# Side-chain replacements in an antibody Fv against a Streptomyces acyl carrier protein

Target, acyl carrier protein from Streptomyces: MAASETATLLDEERLRIKELVCGILELNAADVTDDSLFQAELGADSLSLLEVQAVLEQEYNVSLEDLELSDMTNLAALYAAVAGARGPAE

Starting Fv, numbered sequentially along each chain: VH: QVQLQQSGAELVKPGASVKLSCKASGYTISSYKMNWVRQRPEQGLEWIGWISLRIGRIQYNEKFKGKATLTTDTSSSTAYMQLSRLTSEDSAVYFCARVDDRNGLAYWGQGTLVTVSA VL: DIVMTQSPATLSVTPGDRVSLSCRASQSIIKYLHWYQQKSHESPRLLIKYASTLMSGIPSRFSGSGSGSDFTLSINSVEPEDVGVYYCQNVLELPLTFGAGTKLELK

Predicted structure:
């Protein structure tokens, strides 16, 4: 059985991303779960989501240029995108 | 036990405004989004928008911006939708609908018929 | 706006038939689709959330499947009380668009 490695985020990194996102989107963290939809459920606008993308790129020194706004669905998607952009263990 | 009771039918002239009500019982109205949906005669459902006091936001379908205005009065447990500058194209049944905890429209009012006639 | 295309527009059935109603989104909505039933002169009723989660109190003959852009509502043995119009709804992005509906009627 071939093992595969997938980049993951530490709990503290997930918490930090949630804090950044909630700050930019002007949301209380208590109202946001990992699967809460930014646009349909939380009412985030496109400009704020672009700002989230830019802040995450800067904070984690990653490129998210392939991440479409339609891919920025919820926190779980952002965790996966940041983890994937950092790649597997280096 | 969750119930949404809508106001009665409206007959209005073109150019007028109307304010529809949706009285909620069996829950705290500020805890859940209230959605509004239009159904024109012999046609399907159209999402108008939602209001959430918990989040502090209102979202409109762009088609209805400037036409519909959503408000909530927590003291009377009533959601409202005002429709302005009415035309014959606005003749329809208008529903209020509350989300469950996962954004499904699980609870519907009985609908209010609005007829716009010269 | 995400366009939801339902087919067929009308489906004539005999009680006991197995039927499938199609809903296609103009772009991927992953699993973020709800199904509603509306009987004549009634308010819509939520049947299925997130493509496949059956609501409490809905008969088990109803099921939903699909992901991405292609979704199906199935009734494995149609009952006379199932007559009505069935709507799918995009719930991934605003506006929360509905399909035009599929009318289910008895032959």
């Amino acid at each position: 059985m071939a093992a595969s490695e997938t980049a993951t985020l530490l709990d503290e990194e997930r918490l930090r991303i949630k804090e950044l996102v909630c700050g930019i989107l002007e949301l209380n963290a208590a109202d946001v779960t990992d699967d809460s939809l930014f646009q349909a459920e939380l009412g985030a606008d496109s400009l704020s989501l672009l700002e989230v993308q830019a802040v995450l790129e800067q904070e984690y020194n990653v490129s998210l240029e392939d991440l479409e706004l339609s891919d920025m669905t919820n926190l779980a998607a952002l965790y996966a995108a940041v983890a994937g952009a950092r790649g597997p263990a280096e | 036990q969750v119930q949404l009771q809508q106001s009665g039918a409206e007959l209005v002239k073109p150019g007028a405004s109307v304010k529809l009500s949706c009285k909620a019982s069996g829950y705290t109205i500020s805890s859940y989004k209230m959605n509004w949906v239009r159904q024109r005669p012999e046609q399907g459902l159209e999402w108008i928008g939602w209001i959430s006091l918990r989040i502090g936001r209102i979202q409109y379908n762009e088609k209805f911006k400037g036409k519909a205005t959503l408000t909530t009065d927590t003291s009377s447990s009533t959601a409202y939708m005002q429709l302005s500058r009415l035309t014959s194209e606005d003749s329809a049944v208008y529903f209020c609908a509350r989300v469950d905890d996962r954004n499904g429209l699980a609870y519907w009012g009985q609908g209010t018929l609005v007829t716009v006639s010269a | 706006d995400i366009v939801m295309t339902q087919s067929p527009a009308t489906l004539s059935v005999t009680p006991g038939d197995r039927v499938s109603l199609s809903c296609r989104a103009s772009q991927s909505i992953i699993k973020y689709l709800h199904w509603y039933q509306q009987k004549s002169h009634e308010s819509p009723r939520l049947l299925i959330k997130y493509a496949s989660t059956l609501m409490s109190g809905i008969p088990s003959r109803f099921s939903g499947s699909g992901s991405g852009s292609d979704f199906t509502l199935s009734i494995n043995s149609v009952e006379p009380e199932d007559v009505g119009v069935y709507y799918c709804q995009n719930v991934l992005e605003l506006p929360l668009t509905f399909g035009a509906g599929t009318k289910l009627e008895l032959k």

Every structure and binding effect here is a computer prediction, not a measurement.

## 1. Heavy-chain G56S and light-chain E93I

Heavy-chain G56S with light-chain E93I gives a predicted gain and becomes the baseline. Light-chain E93 only grazes target A40 and S70, whereas I93 packs against target Q39, and neighboring light-chain L92 gains a backbone hydrogen bond with target A40. Heavy-chain position 56 makes no stable contact either way, but heavy-chain I55 and R57 add packing on target D31 and L27, respectively. Removing a negative charge may suit this acidic target, though neither replacement is tested alone.

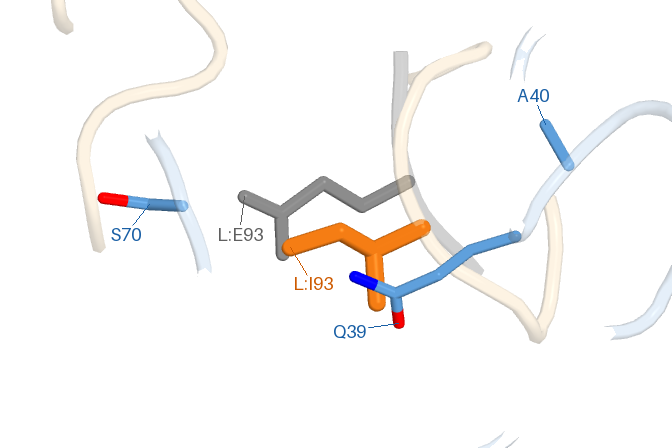
Light-chain E93I with target Q39, A40 and S70, showing the old side chain in gray, the new in orange and the target's residues in blue. These views use one predicted model apiece and draw its polar contacts as dashes; the text follows the consensus of the predictions, so the two can differ.

## 2. Heavy-chain R54D and I55M

Combining heavy-chain R54D and I55M brings a large predicted loss, so the baseline stands. Heavy-chain R54 forms a salt bridge and a hydrogen bond with target D31, while heavy-chain I55 rests against target L27, D31 and L42. The candidate has no reliable modelled placement. Repulsion between the new aspartate and target D31 is plausible, but the methionine may contribute.

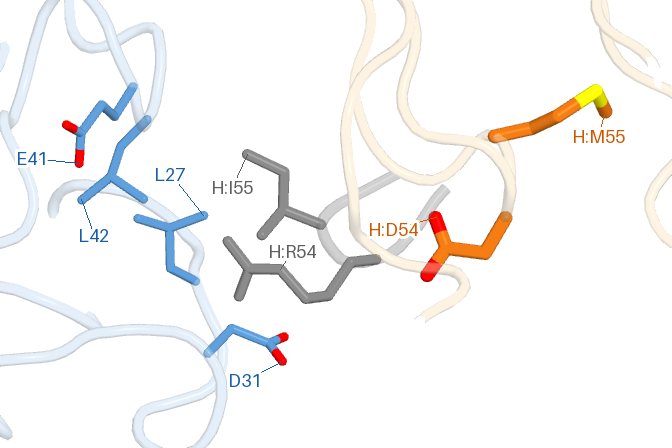
Heavy-chain R54D and I55M laid onto the earlier pose, with target L27, D31, E41 and L42.

## 3. Heavy-chain K33A and light-chain K31I

A predicted gain follows heavy-chain K33A plus light-chain K31I, and both carry forward. Heavy-chain K33 packs against target E41 and hydrogen-bonds to its backbone, and alanine gives that up. Light-chain position 31 has no lasting contact before or after. The contacts do not explain this gain.

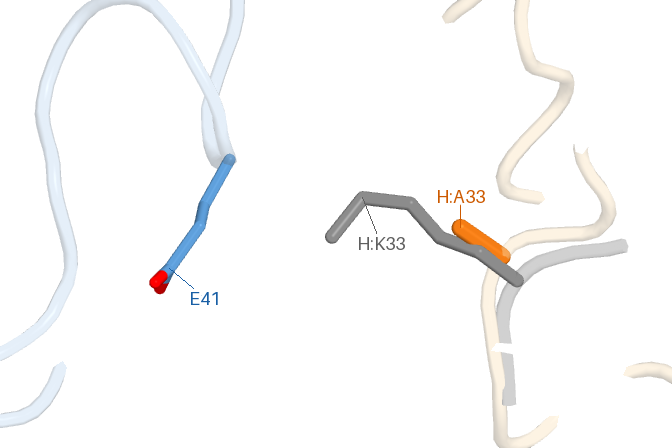
Heavy-chain K33A with target E41.

## 4. Heavy-chain R54K

Heavy-chain R54K leaves predicted binding about level and is not kept. Arginine's hydrogen bond to the target D31 backbone gives way to lysine packing against the same residue, suggesting that this bond is dispensable.

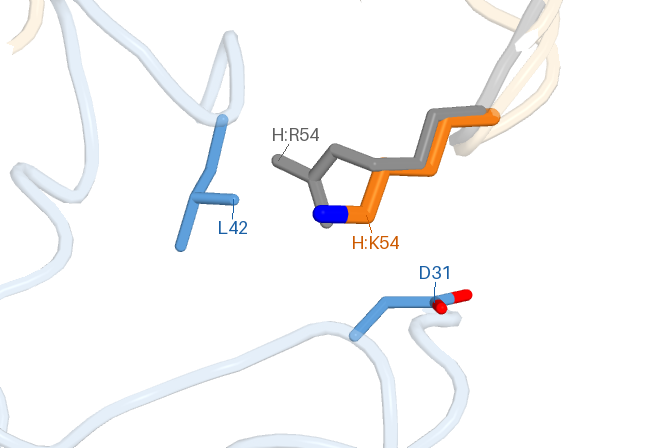
Heavy-chain R54K with target D31 and L42.

## 5. Heavy-chain I55S and light-chain I31L

Heavy-chain I55S with light-chain I31L produces a large predicted loss and is dropped. Heavy-chain I55 covers target L27, D31 and L42, but the small, polar serine only brushes the leucines. The backbone bond between light-chain L92 and target A40 also disappears. Light-chain position 31 still makes no stable contact, so lost hydrophobic packing at heavy-chain position 55 is the likelier cause, though it is not isolated.

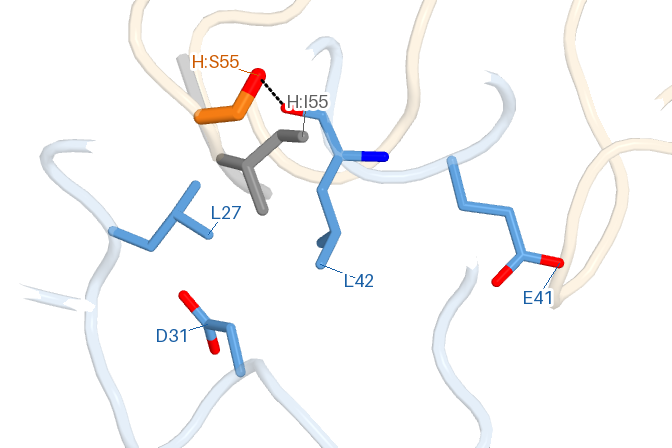
Heavy-chain I55S with target L27, D31, E41 and L42.

## 6. Heavy-chain N103K and light-chain I30S

The prediction hardly moves with heavy-chain N103K and light-chain I30S, and the baseline stays. Heavy-chain N103 both hydrogen-bonds to and packs against target E41. Lysine keeps only the packing, forming no salt bridge despite its charge. Light-chain S30 loses isoleucine's glancing contact with target S70 and T73.

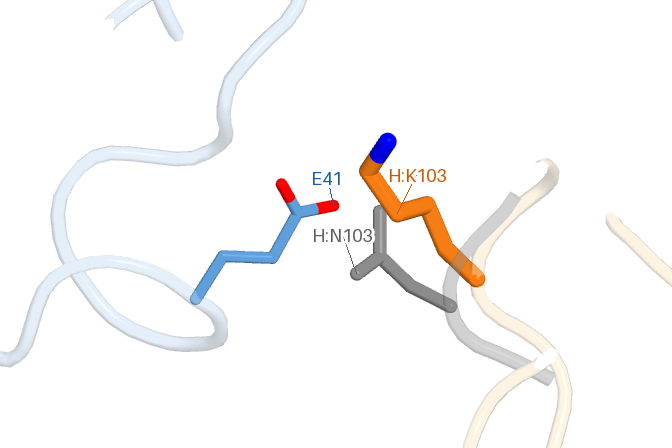
Heavy-chain N103K with target E41.

## 7. Heavy-chain R54Y

Heavy-chain R54Y is predicted to be roughly neutral and is not adopted. Tyrosine packs against target D31 instead of bonding to its backbone, and heavy-chain R102 gains a salt bridge with target E41. A positive charge at heavy-chain position 54 appears optional.

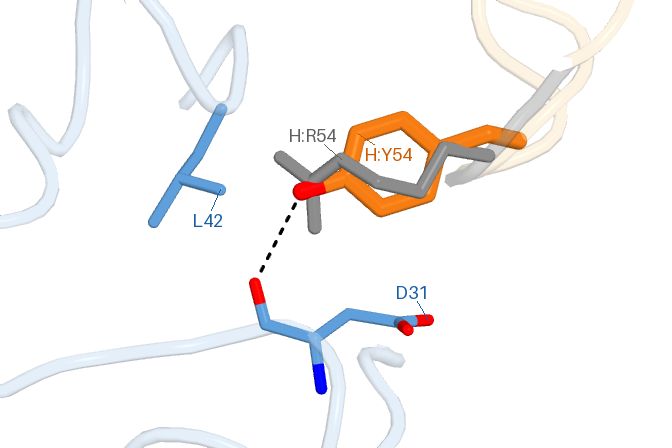
Heavy-chain R54Y with target D31 and L42.

## 8. Heavy-chain R54K and light-chain L96R

Pairing heavy-chain R54K with light-chain L96R causes a large predicted loss, leaving the baseline in place. No dependable pose emerges. Since R54K alone is neutral in candidate 4, the evidence points to L96R. Light-chain L96 packs against target A40, whose methyl group is probably a poor neighbor for a long, charged arginine.

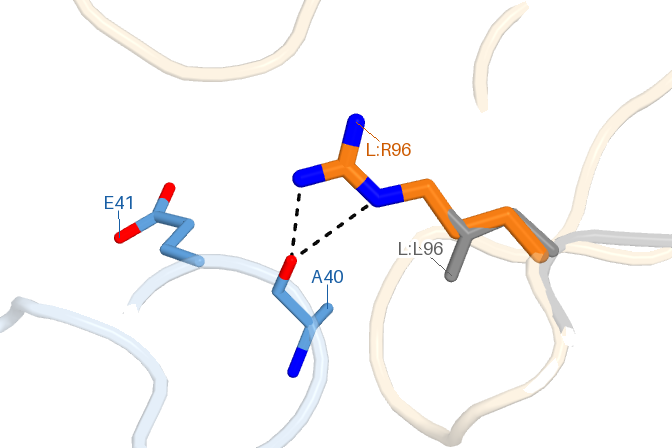
Light-chain L96R with target A40 and E41.

## 9. Heavy-chain N103T

Heavy-chain N103T yields a predicted gain and joins the baseline. Threonine keeps asparagine's packing on target E41 without the hydrogen bond. Next door, heavy-chain R102 gains a salt bridge with target E41 and a hydrogen bond to the target D35 backbone. Heavy-chain R57 also reaches the backbone of target E26, while light-chain L94 leaves target A40. The compact threonine may let its neighbor settle better, although the same salt bridge brings no gain in candidate 7.

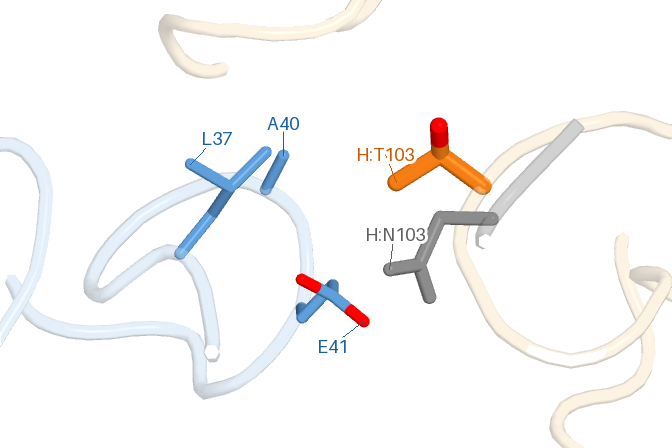
Heavy-chain N103T with target L37, A40 and E41.

## 10. Heavy-chain I55Y and light-chain L92V

With heavy-chain I55Y and light-chain L92V, predicted binding is essentially unchanged, and neither is kept. Tyrosine preserves isoleucine's packing, extends it to target E41 and hydrogen-bonds to the target D31 backbone. Perhaps offsetting this, heavy-chain R54 and R57 lose their bonds to target D31 and E26, respectively. Light-chain V92 retains both the backbone bond with target A40 and the packing on target T73.

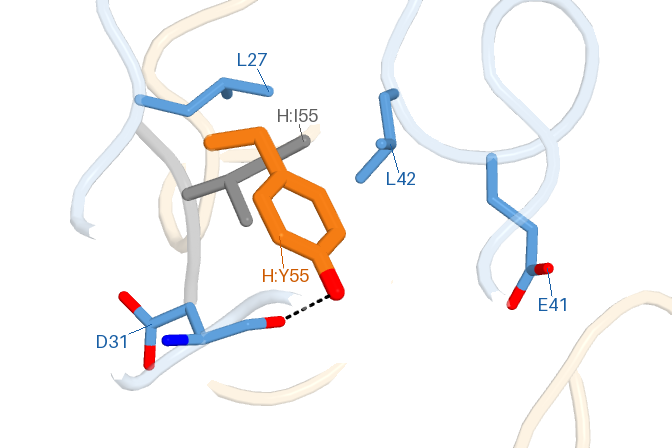
Heavy-chain I55Y with target L27, D31, E41 and L42.

## 11. Heavy-chain I55L and light-chain L94F

Heavy-chain I55L plus light-chain L94F results in a predicted loss and is set aside. Heavy-chain L55 still meets target D31 and L42 but misses L27, and heavy-chain R54 and R57 lose their bonds to target D31 and E26. Light-chain F94 keeps its predecessor's contacts with target Q39 and G43 and adds A40. Leucine's different branching may fit heavy-chain position 55 less well, but either replacement could be responsible.

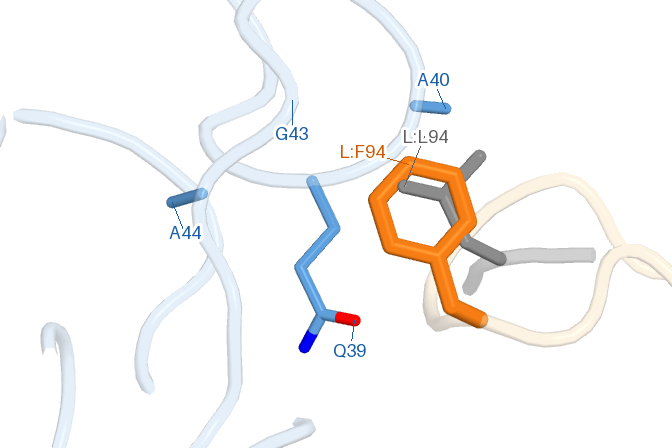
Light-chain L94F with target Q39, A40, G43 and A44.

## 12. Heavy-chain R57L

On its own, heavy-chain R57L gives a predicted loss, so arginine stays. Heavy-chain R57 hydrogen-bonds to the backbones of target L25, E26 and L42 and lies against target L27. Leucine merely skims target L42 and G43. Its side chain cannot donate hydrogen bonds to backbone carbonyls, which probably explains the loss.

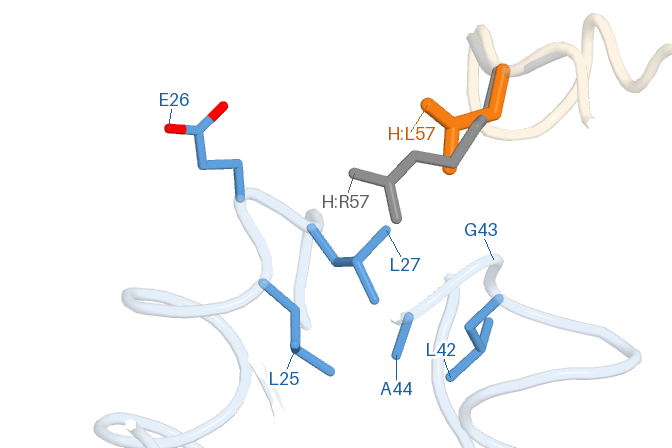
Heavy-chain R57L with target L25, E26, L27, L42, G43 and A44.

## 13. Heavy-chain R57N and light-chain L94K

The candidate carrying heavy-chain R57N and light-chain L94K shows a predicted loss and is dropped. Asparagine is polar but seems too short to reproduce arginine's bonds, only grazing target L42 and G43. Light-chain K94 gains hydrogen bonds to the target G43 and A44 backbones, while light-chain L92 loses its bond with target A40. The new bonds apparently do not compensate.

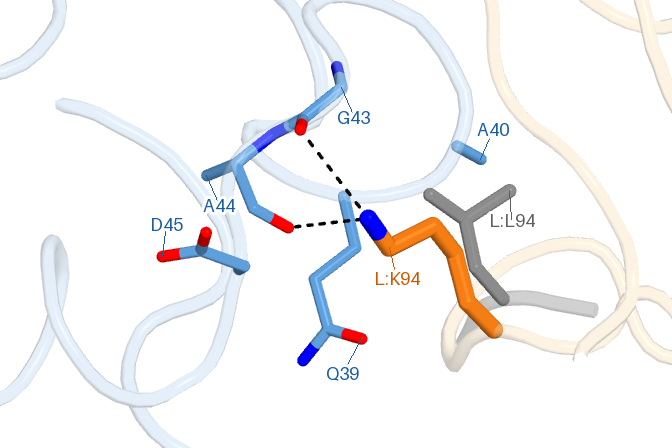
Light-chain L94K with target Q39, A40, G43, A44 and D45.

## 14. Heavy-chain R57D and light-chain I30L

Heavy-chain R57D with light-chain I30L leads to a large predicted loss, and the baseline holds. In an altered pose, aspartate lacks arginine's bonds and sits against target L50, while heavy-chain W50 leaves target L42. The faint contacts of light-chain position 30 move from target S70 and T73 to Q39 and G43. A carboxylate probably suits neither the carbonyls nor the acidic surroundings that arginine faces.

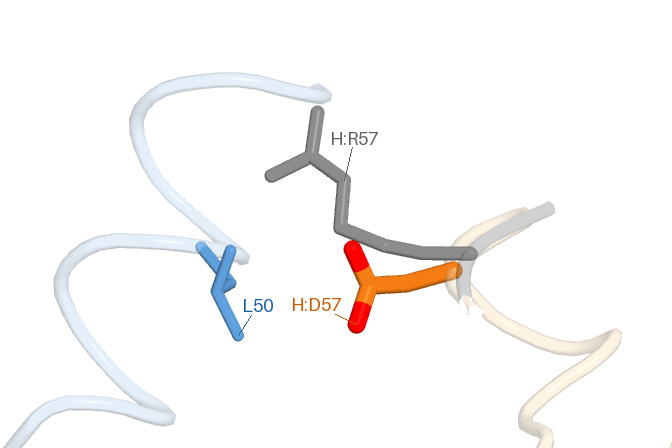
Heavy-chain R57D with target L50, the old binder laid onto the new pose.

## 15. Light-chain Y32I and L94Y

Together, light-chain Y32I and L94Y incur a large predicted loss and are discarded. Light-chain Y32 packs against target L37, which isoleucine hardly reaches. Light-chain Y94 keeps the contacts with target Q39 and G43, but the bond between light-chain L92 and target A40 goes, as does that between heavy-chain R54 and target D31. Losing the ring over target L37 may matter, as may the added bulk at light-chain position 94.

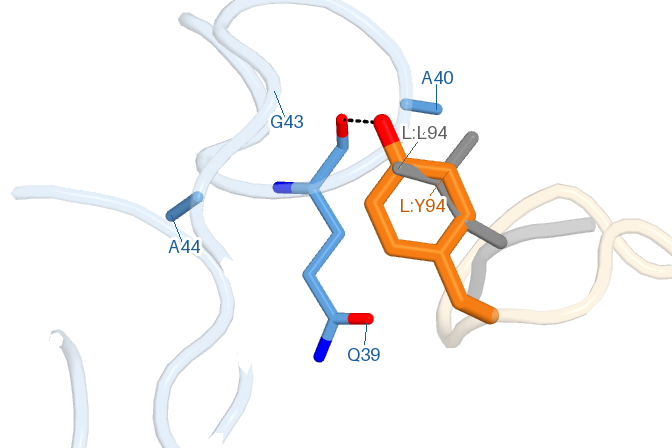
Light-chain L94Y with target Q39, A40, G43 and A44.

## 16. Heavy-chain R54W and I55R

Heavy-chain R54W and I55R amount to a predicted loss, so neither carries forward. Tryptophan packs against target D31, as lysine and tyrosine do in the neutral candidates. Heavy-chain R55 keeps target L42 but loses L27 and D31, making it the stronger suspect, though the effects are not separated.

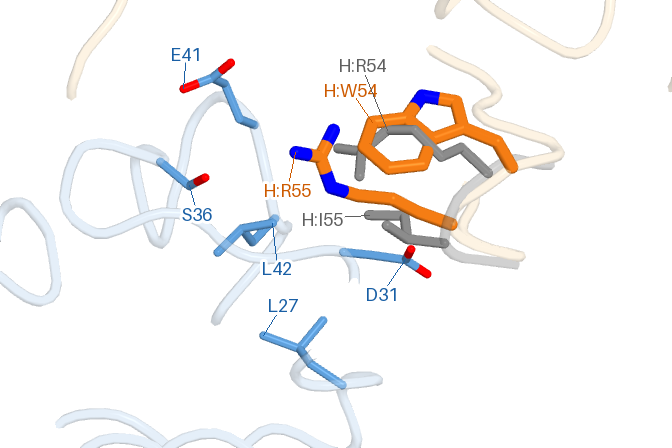
Heavy-chain R54W and I55R with target L27, D31, S36, E41 and L42.

## 17. Heavy-chain R57Y and light-chain Y32G

For heavy-chain R57Y with light-chain Y32G, the result is a large predicted loss, and the baseline remains. The candidate cannot be placed with confidence. Tyrosine presumably cannot replace arginine's bonds to the target backbone, and glycine has no side chain to cover target L37.

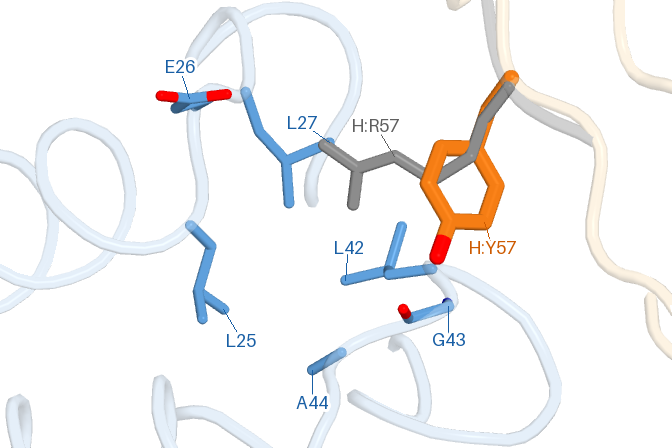
Heavy-chain R57Y laid onto the earlier pose, with target L25, E26, L27, L42, G43 and A44.

## 18. Heavy-chain R57F

Heavy-chain R57F alone brings a large predicted loss and is rejected. The pose shifts, putting phenylalanine against target A54 with none of arginine's hydrogen bonds. Heavy-chain W50 and Q59 lose their packing on target L42 and G43, and light-chain L92 loses its bond with target A40. This suggests that the arginine helps position the whole interface.

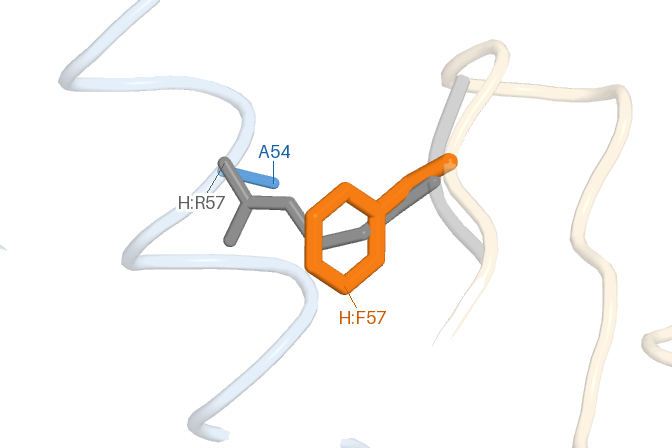
Heavy-chain R57F with target A54, the old binder laid onto the new pose.

## The resulting design and what the target wants

Candidate 9 is the best overall, with a large predicted gain over the start and a confidently modelled interface. It carries heavy-chain K33A, G56S and N103T, and light-chain K31I and E93I.

Final Fv: VH: QVQLQQSGAELVKPGASVKLSCKASGYTISSYAMNWVRQRPEQGLEWIGWISLRISRIQYNEKFKGKATLTTDTSSSTAYMQLSRLTSEDSAVYFCARVDDRTGLAYWGQGTLVTVSA VL: DIVMTQSPATLSVTPGDRVSLSCRASQSIIIYLHWYQQKSHESPRLLIKYASTLMSGIPSRFSGSGSGSDFTLSINSVEPEDVGVYYCQNVLILPLTFGAGTKLELK

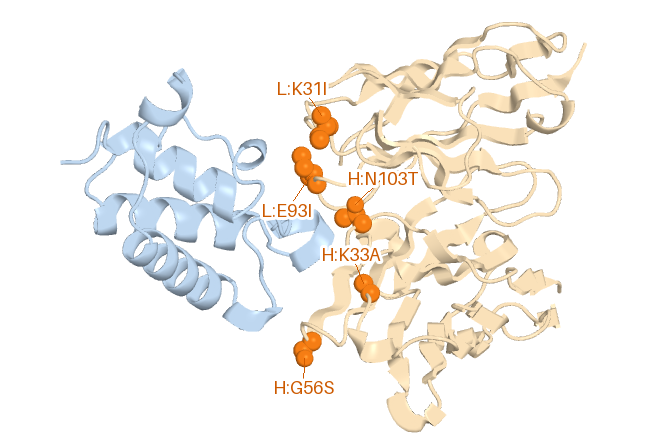
The whole final complex, with the target pale blue, the binder pale orange and side chains that differ from the start as orange spheres.

The predictions most clearly favor arginine at heavy-chain position 57, donating hydrogen bonds to the backbones of target L25, E26 and L42. Beside it, they favor a sizeable hydrophobic residue at heavy-chain position 55 that spans target L27, D31 and L42, as isoleucine and tyrosine do. Heavy-chain position 54 is more forgiving, accepting arginine, lysine or tyrosine against target D31. At target E41, the preferred arrangement is a compact heavy-chain T103 next to a salt-bridging R102.

Heavy-chain W50 and Q59 and light-chain L92, L94 and L96 hold the target stretch from Q39 to G43 through packing and backbone hydrogen bonds, while the ring of light-chain Y32 covers target L37.

The predictions argue against replacing heavy-chain R57 or putting arginine at light-chain position 96. On the weaker evidence of paired replacements, they also disfavor an acid at heavy-chain position 54, a small polar or charged residue at heavy-chain position 55, and removing the ring at light-chain position 32.